Substitutions in a minibinder against YajD

The binder covers a surface of the putative HNH nuclease YajD from Clostridium beijerinckii where a helix and the following loops lie beside the C-terminal end of the chain. It is a 63-residue minibinder that meets this surface with two helices. All structures and binding outcomes here are predictions, with no experimental measurements behind them.

Target sequence: MKDTVLLLCRKWVVSIIAIYRKCSICGKKVEQYKKCECEITTRRDSYKEYKKHRQDKDRQRLYSSKTWIRLRDVMYRKFMALCIVCLLKDNKIVNATTVHHVIPTEDDDSRWLDESNLCCVCSRCHQLIHNQYESKNKKEIQNILFGLIKKFEKEYG

Starting binder: MSIEELKARIAEIKAQMRILADEEFSSGTSGDRKRELRKEIDALMKELMTLREELREAEKKAA

Modelled complex:
């Protein structure tokens, strides 16, 4: 029993676990020696797959526009490229990696360029926020984020 | 530092961080220069957080 656990903890096993590649179809990280679900279902077999691919392209075009890129840079400047959640909730200086829409475009497309609907967050906070958006806590998290935007503007604006 | 001096220094630091952030996100700013600017902004933010605590204590004493 202990010998089996020791073999699993050897540097070779840890090195293999730590190695990732990107799936050529969906772009998700997968372990180098495993297949992504997309690769297992390689055949384009339905209208459903065509629709998903087109929706991804439309979203990519929107976020690649010059208008969005300029606004994103304005927002990075406004928040000094800092994660406002880490700064105002944890009193920690952490660099932001994304500009987050508090009200997602899919919920209200009229606010997609609204500066009051945008804030800077790090990867960890962005993932935590998205997890909460999939739960019953979505409105509560959005209200917290709007409060943090106002707090940042008051204290650092 | 007096309350007025603390407020003035805080305002000065915020203005300086704004200038540095504007340069950090300017077109043409090199990757090396961006890293330098980020370090400077982080240092100023740390100083700002300290001064805000000092201001809070000074205002508490004056009340």
């Amino acid at each position: 029993m202990k010998d089996t656990v020791l073999l699993l903890c050897r540097k070779w096993v840890v090195s293999i676990i730590a190695i990732y590649r990107k799936c050529s179809i969906c772009g998700k990280k997968v372990e180098q020696y495993k297949k992504c679900e997309c690769e297992i279902t390689t055949r384009r077999d339905s209208y459903k797959e065509y629709k998903k691919h087109r929706q991804d392209k439309d979203r990519q075009r929107l976020y690649s526009s010059k208008t969005w890129i300029r606004l994103r840079d304005v927002m990075y400047r406004k928040f000094m490229a800092l994660c406002i959640v880490c700064l105002l909730k944890d009193n920690k200086i952490v660099n932001a990696t994304t500009v987050h829409h508090v009200i997602p475009t899919e919920d209200d497309d009229s606010r997609w360029l609204d500066e009051s609907n945008l804030c800077c967050v790090c990867s960890r906070c962005h993932q935590l926020i998205h997890n909460q958006y999939e739960s019953k806590n979505k409105k509560e998290i959005q209200n917290i984020l709007f409060g943090l935007i106002k707090k940042f503007e008051k204290e650092y604006g | 530092m007096s309350i007025e001096e603390l407020k003035a220094r805080i305002a000065e630091i915020k203005a300086q961080m704004r200038i540095l952030a504007d340069e950090e996100f300017s077109s043409g700013t090199s990757g090396d220069r961006k890293r330098e600017l980020r370090k400077e902004i982080d240092a100023l933010m740390k100083e700002l957080m300290t001064l805000r605590e000092e201001l809070r204590e000074a205002e508490k004493k004056a009340a």

Every substitution is in the binder. Each mutant is made from, and compared with, the baseline, meaning the best design so far.

Mutant 1. K to F at position 46 changes a second-helix lysine that rests against target I93. For binding, the substitution is predicted to be strongly detrimental. The phenylalanine still meets I93, so the contacts do not explain the drop.

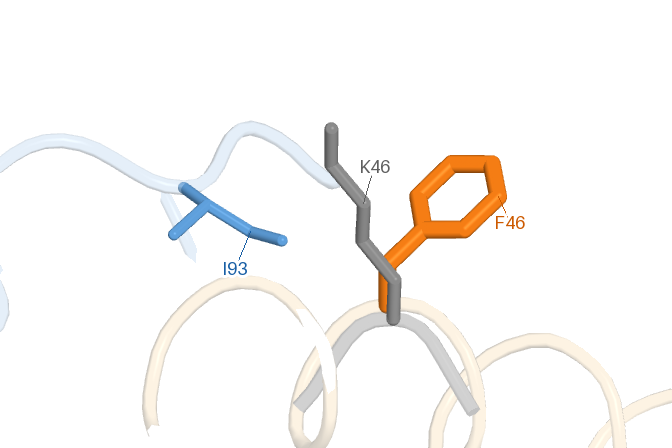
K to F at position 46 beside target I93, with the old side chain gray, the new one orange and target residues blue. In every panel, a dashed line is a polar contact in that particular model; a bond that most other predictions lack is treated as absent in the text.

Mutant 2. R to Y at position 38 replaces a second-helix arginine that hydrogen-bonds to the backbone of target M80 and lies against N95. The predicted outcome is a large loss. The complex cannot be modelled reliably, perhaps because a rigid ring cannot copy arginine's flexible reach toward the backbone.

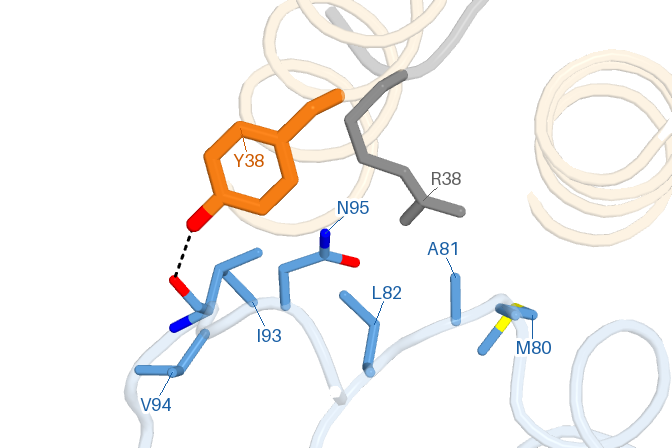
R to Y at position 38, near target M80, A81 and N95.

Mutant 3. L to A at position 48 trims a second-helix leucine in contact with target Y156. With this change, the baseline is expected to be outperformed. Alanine only grazes Y156, and the smaller side chain may let the helix settle more comfortably. The mutant becomes the baseline.

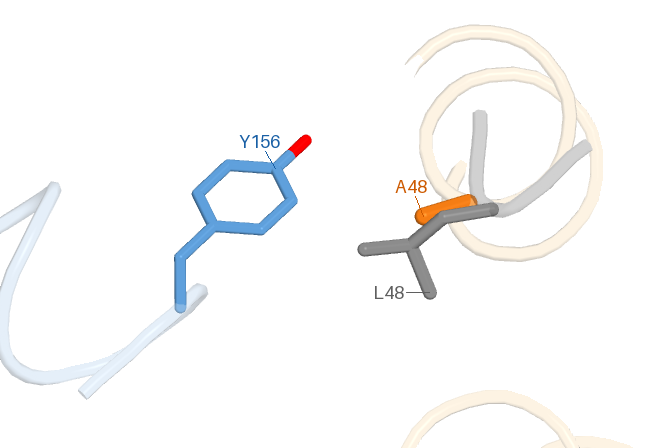
L to A at position 48, beside target Y156.

Mutant 4. R to N at position 18 accompanies R to L at position 38. Binder R18, in the first helix, hydrogen-bonds to the backbone of target R77 and K78, and R38 to that of M80. The pair is predicted to be highly detrimental, and no dependable binding arrangement emerges. Losing both long hydrogen-bond donors is a plausible cause, though their shares cannot be separated.

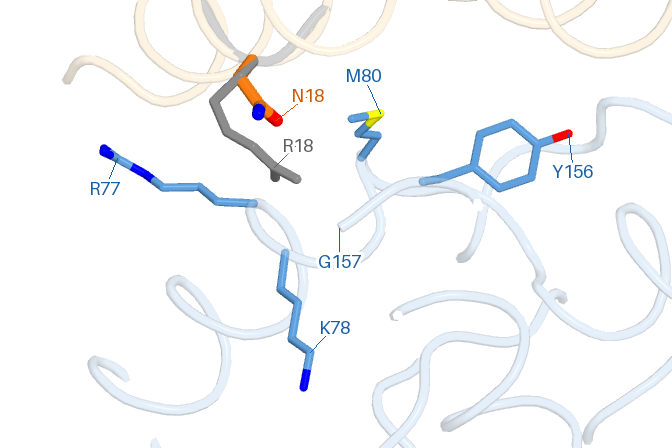
R to N at position 18, overlaid on the baseline pose near target R77, K78 and M80.

Mutant 5. S to D at position 26 comes with R to H at position 52. The loop serine brushes target R77. The second-helix arginine contacts target E155 and Y156, making a salt bridge and a backbone hydrogen bond with E155. The computed outcome is a gain. D26 remains marginal, while H52 keeps those contacts except the salt bridge, which binder R56 now supplies. This rearrangement may help, but neither substitution can be credited alone. Both carry forward.

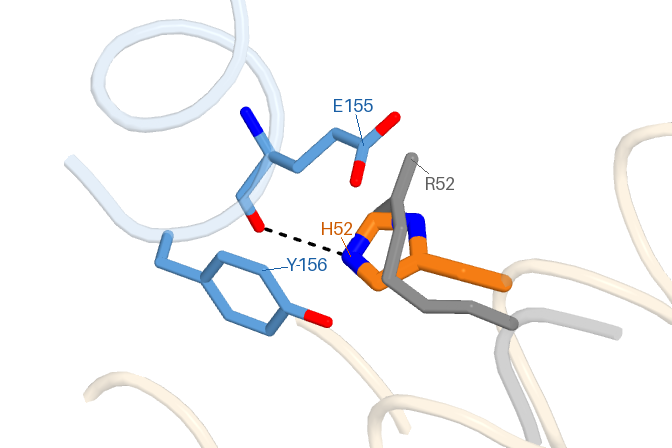
R to H at position 52, beside target E155 and Y156.

Mutant 6. F to D at position 25 is paired with R to K at position 56. The first-helix phenylalanine nestles against target Y76, R77 and A81, and its backbone hydrogen-bonds to R77. Binder R56 pairs with target E155 but also sits near the like-charged K151. The baseline is expected to remain much the better binder, and the mutant's placement is uncertain. Lysine preserves the charge, so the lost ring is the likelier cause, though it is not tested alone.

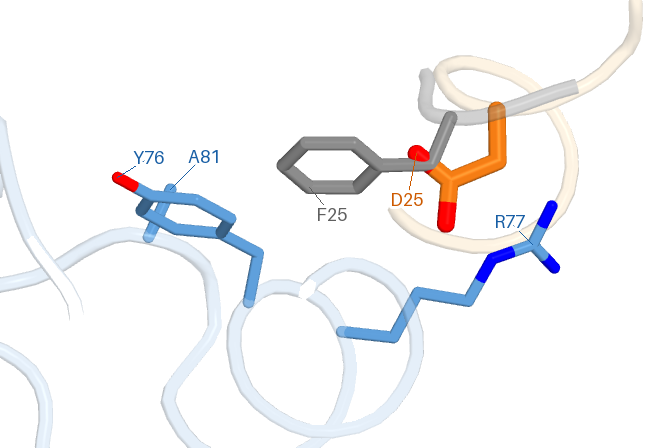
F to D at position 25, overlaid on the baseline pose near target Y76, R77 and A81.

Mutant 7. I to A at position 19 shortens a first-helix residue with no persistent target contact. The predicted effect on binding is neutral. Alanine makes no lasting contact either, consistent with a position outside the interface. The baseline stays.

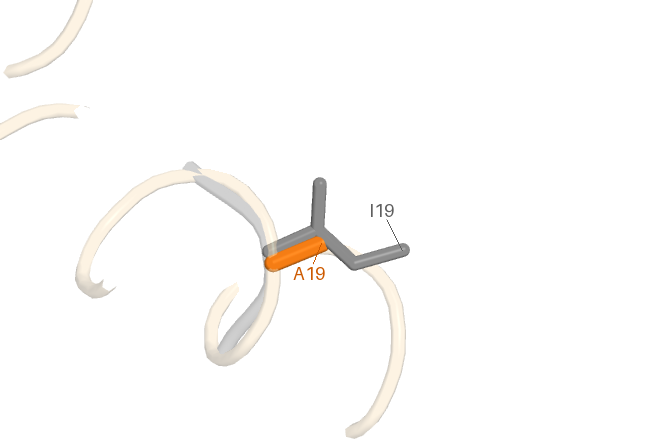
I to A at position 19, with no target residue close enough to draw.

Mutant 8. K to R at position 46 joins A to V at position 48. The lysine touches target I93, and the alanine skims Y156. The modelled outcome is a heavy loss. Arginine retains the I93 contact and valine presses against Y156, but the salt bridge from binder R56 to target E155 disappears. Extra bulk at either site might shift the helix, and valine is also a poorer helix former than alanine.

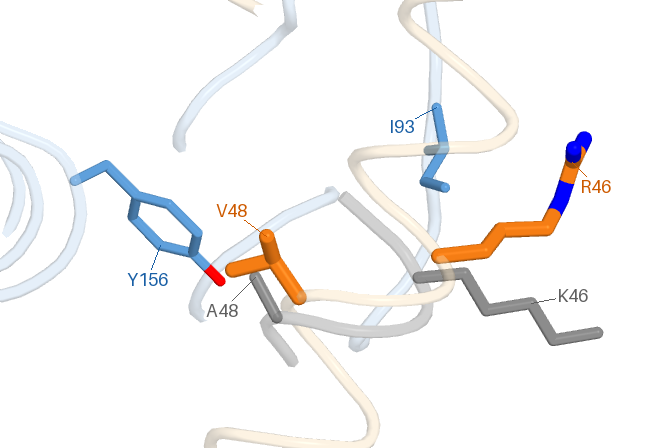
K to R at position 46 and A to V at position 48, with target I93 and Y156.

Mutant 9. R to Q at position 18 replaces the arginine bonded to the backbone of target R77 and K78. The baseline is predicted to bind far better, and the mutant finds no reliable position on the target. Glutamine can donate hydrogen bonds, but probably lacks the reach and positive charge that suit backbone carbonyls at the end of a helix.

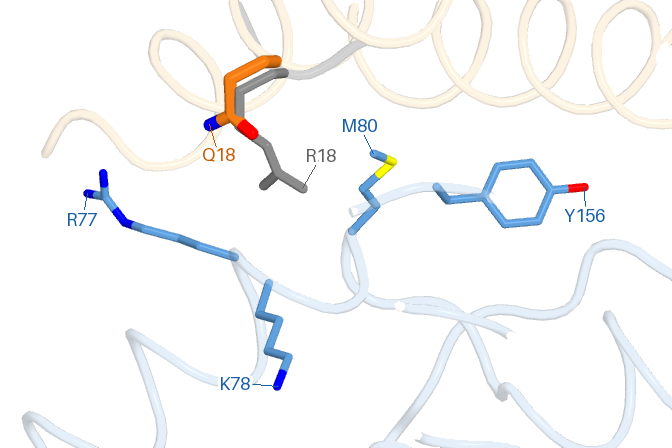
R to Q at position 18, overlaid on the baseline pose near target R77 and K78.

Mutant 10. D to H at position 42 changes a second-helix aspartate lying against target I93. The substitution is computed to be beneficial. Histidine keeps that contact and hydrogen-bonds to target N95. Binder A21 also meets target M80, and binder R38 gains a hydrogen bond to the A81 backbone. A ring with polar nitrogens seems to suit this partly greasy, partly polar site. This is the new baseline.

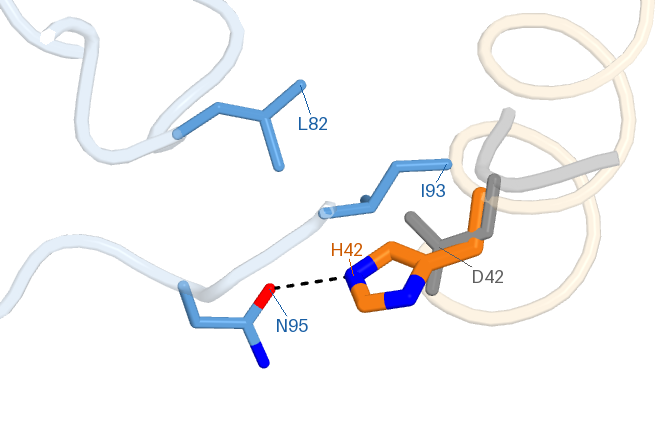
D to H at position 42, among target L82, I93 and N95.

Mutant 11. R to M at position 38 replaces an arginine now hydrogen-bonded to target N95 and the backbone of M80 and A81. The predicted result is a loss. Methionine merely rests against A81, and binder R18 loses its bond to the target R77 backbone. A long, flexible chain apparently does not suffice without arginine's polar tip.

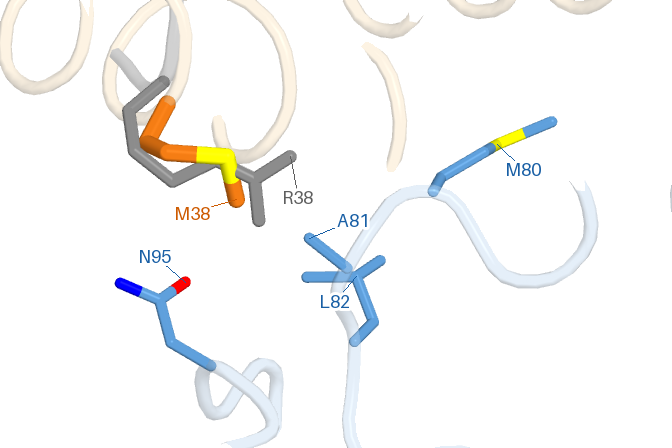
R to M at position 38, near target M80, A81 and N95.

Mutant 12. K to L at position 14 is combined with M to V at position 45. The first-helix lysine lies along target E155 and Y156 and hydrogen-bonds to the G157 backbone. The second-helix methionine sits among target L82, L87, I93 and Y156. The baseline is expected to be the better binder by far, and no trustworthy complex results. Leucine cannot make lysine's bond and valine may underfill the hydrophobic patch, so either could be responsible.

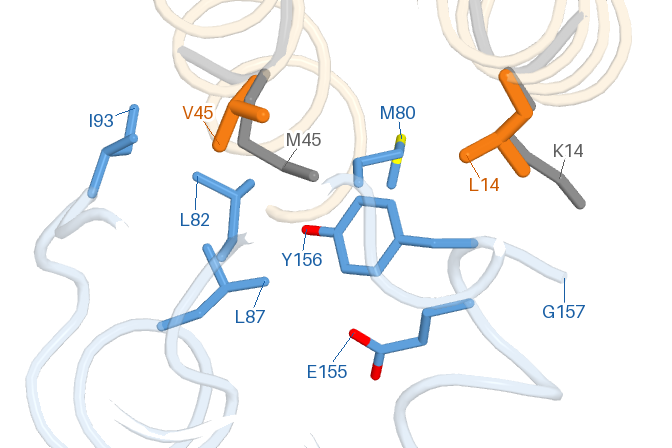
K to L at position 14 and M to V at position 45, overlaid on the baseline pose near target L82, I93, Y156 and G157.

Mutant 13. D to N at position 26 removes the charge from a loop residue that only brushes target R77. The change is neutral for predicted binding. Asparagine's contact is equally faint, suggesting that the charge contributes little. D26 stays.

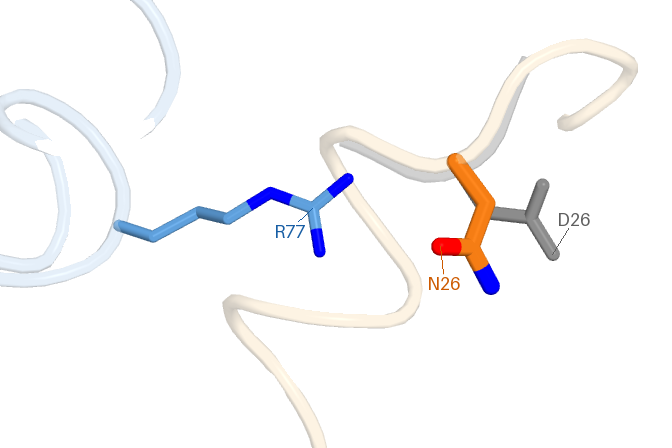
D to N at position 26, near target R77.

Mutant 14. F to E at position 25 goes with M to Q at position 49. The ring contacts target Y76, R77 and A81, and the second-helix methionine contacts target L87, N91 and I93. The computed outcome is a large loss, with the binding geometry left unresolved. Both substitutions put polar groups where nonpolar side chains covered the target, a likely cost that cannot be assigned to just one.

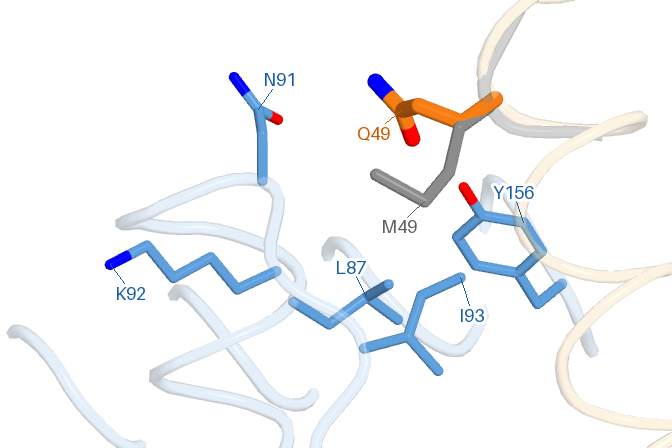
M to Q at position 49, overlaid on the baseline pose near target L87, N91 and I93.

Mutant 15. M to L at position 45 changes the residue seated among target L82, L87, I93 and Y156. The mutant is expected to roughly match the baseline. Leucine keeps the same partners. Binder M17, R18 and K46 gain contact with target Y156, M80 and I93, respectively, while binder R38 loses its bond to the A81 backbone. A similarly sized hydrophobic side chain seems to serve equally well, and M45 is retained.

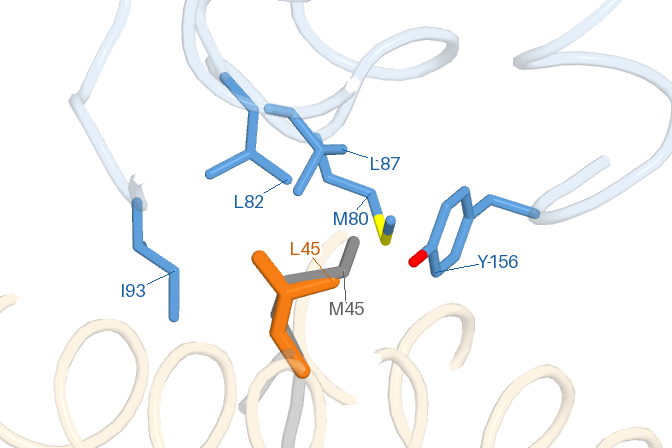
M to L at position 45, among target L82, L87, I93 and Y156.

Mutant 16. R to H at position 56 changes a second-helix arginine that, in the current baseline, only skims target E155. The substitution is predicted to be neutral. Histidine has no stable target contact, so this position now appears peripheral. R56 remains.

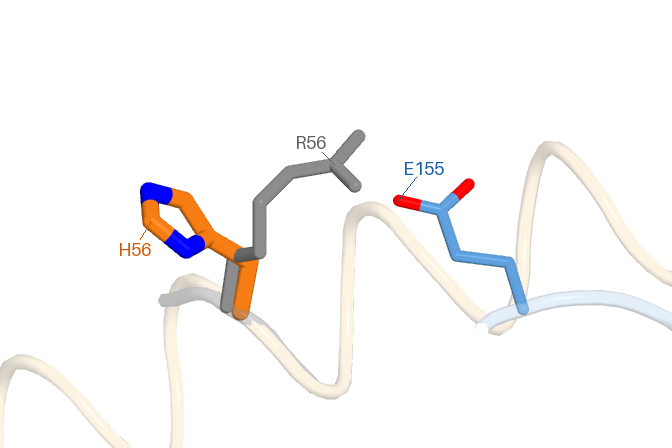
R to H at position 56, near target E155.

Mutant 17. R to L at position 18 is made together with R to E at position 56. The former arginine bonds to the backbone of target R77 and K78, and the latter grazes E155. The modelled outcome is a loss. Leucine makes only faint contact with target R77, K78 and M80, the glutamate sits near the like-charged E155, and binder K14 stops leaning on E155. Missing hydrogen bonds and charge repulsion could both contribute.

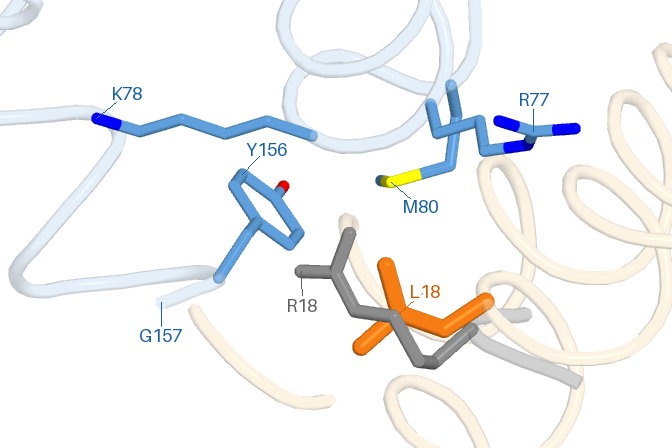
R to L at position 18, near target R77, K78 and M80.

The best design overall is mutant 10, which carries S to D at position 26, D to H at position 42, L to A at position 48 and R to H at position 52. Its interface is modelled with confidence, and it is predicted to bind far better than the starting design.

Final binder: MSIEELKARIAEIKAQMRILADEEFDSGTSGDRKRELRKEIHALMKEAMTLHEELREAEKKAA

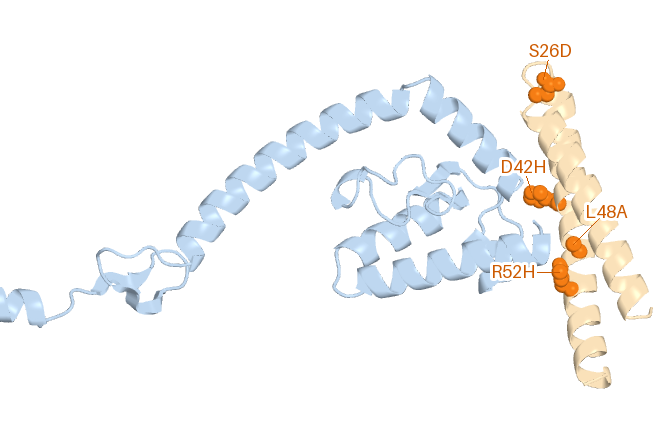
The final complex, with the target pale blue, the binder pale orange and side chains that differ from the start as orange spheres.

Against this target, the predictions favor a nonpolar center bordered by hydrogen-bond donors. Arginines at binder positions 18 and 38 reach the target backbone at R77, K78, M80 and A81, and every mutant replacing either fares worse. Methionine or leucine at position 45 covers target L82, L87, I93 and Y156. Binder F25, M49 and K14 also look worth keeping, although they are only changed in pairs.

Around that center, the predictions favor histidine at position 42, beside target I93 and N95, and a small alanine at 48, beside Y156. Histidine at 52 suits target E155 and Y156, though its predicted gain comes jointly with D26. Positions 19, 26 and 56 tolerate the single substitutions tried. Avoid phenylalanine in place of binder K46 and, more tentatively, acidic residues at 25 or 56, glutamine at 49, and valine at 45 or 48.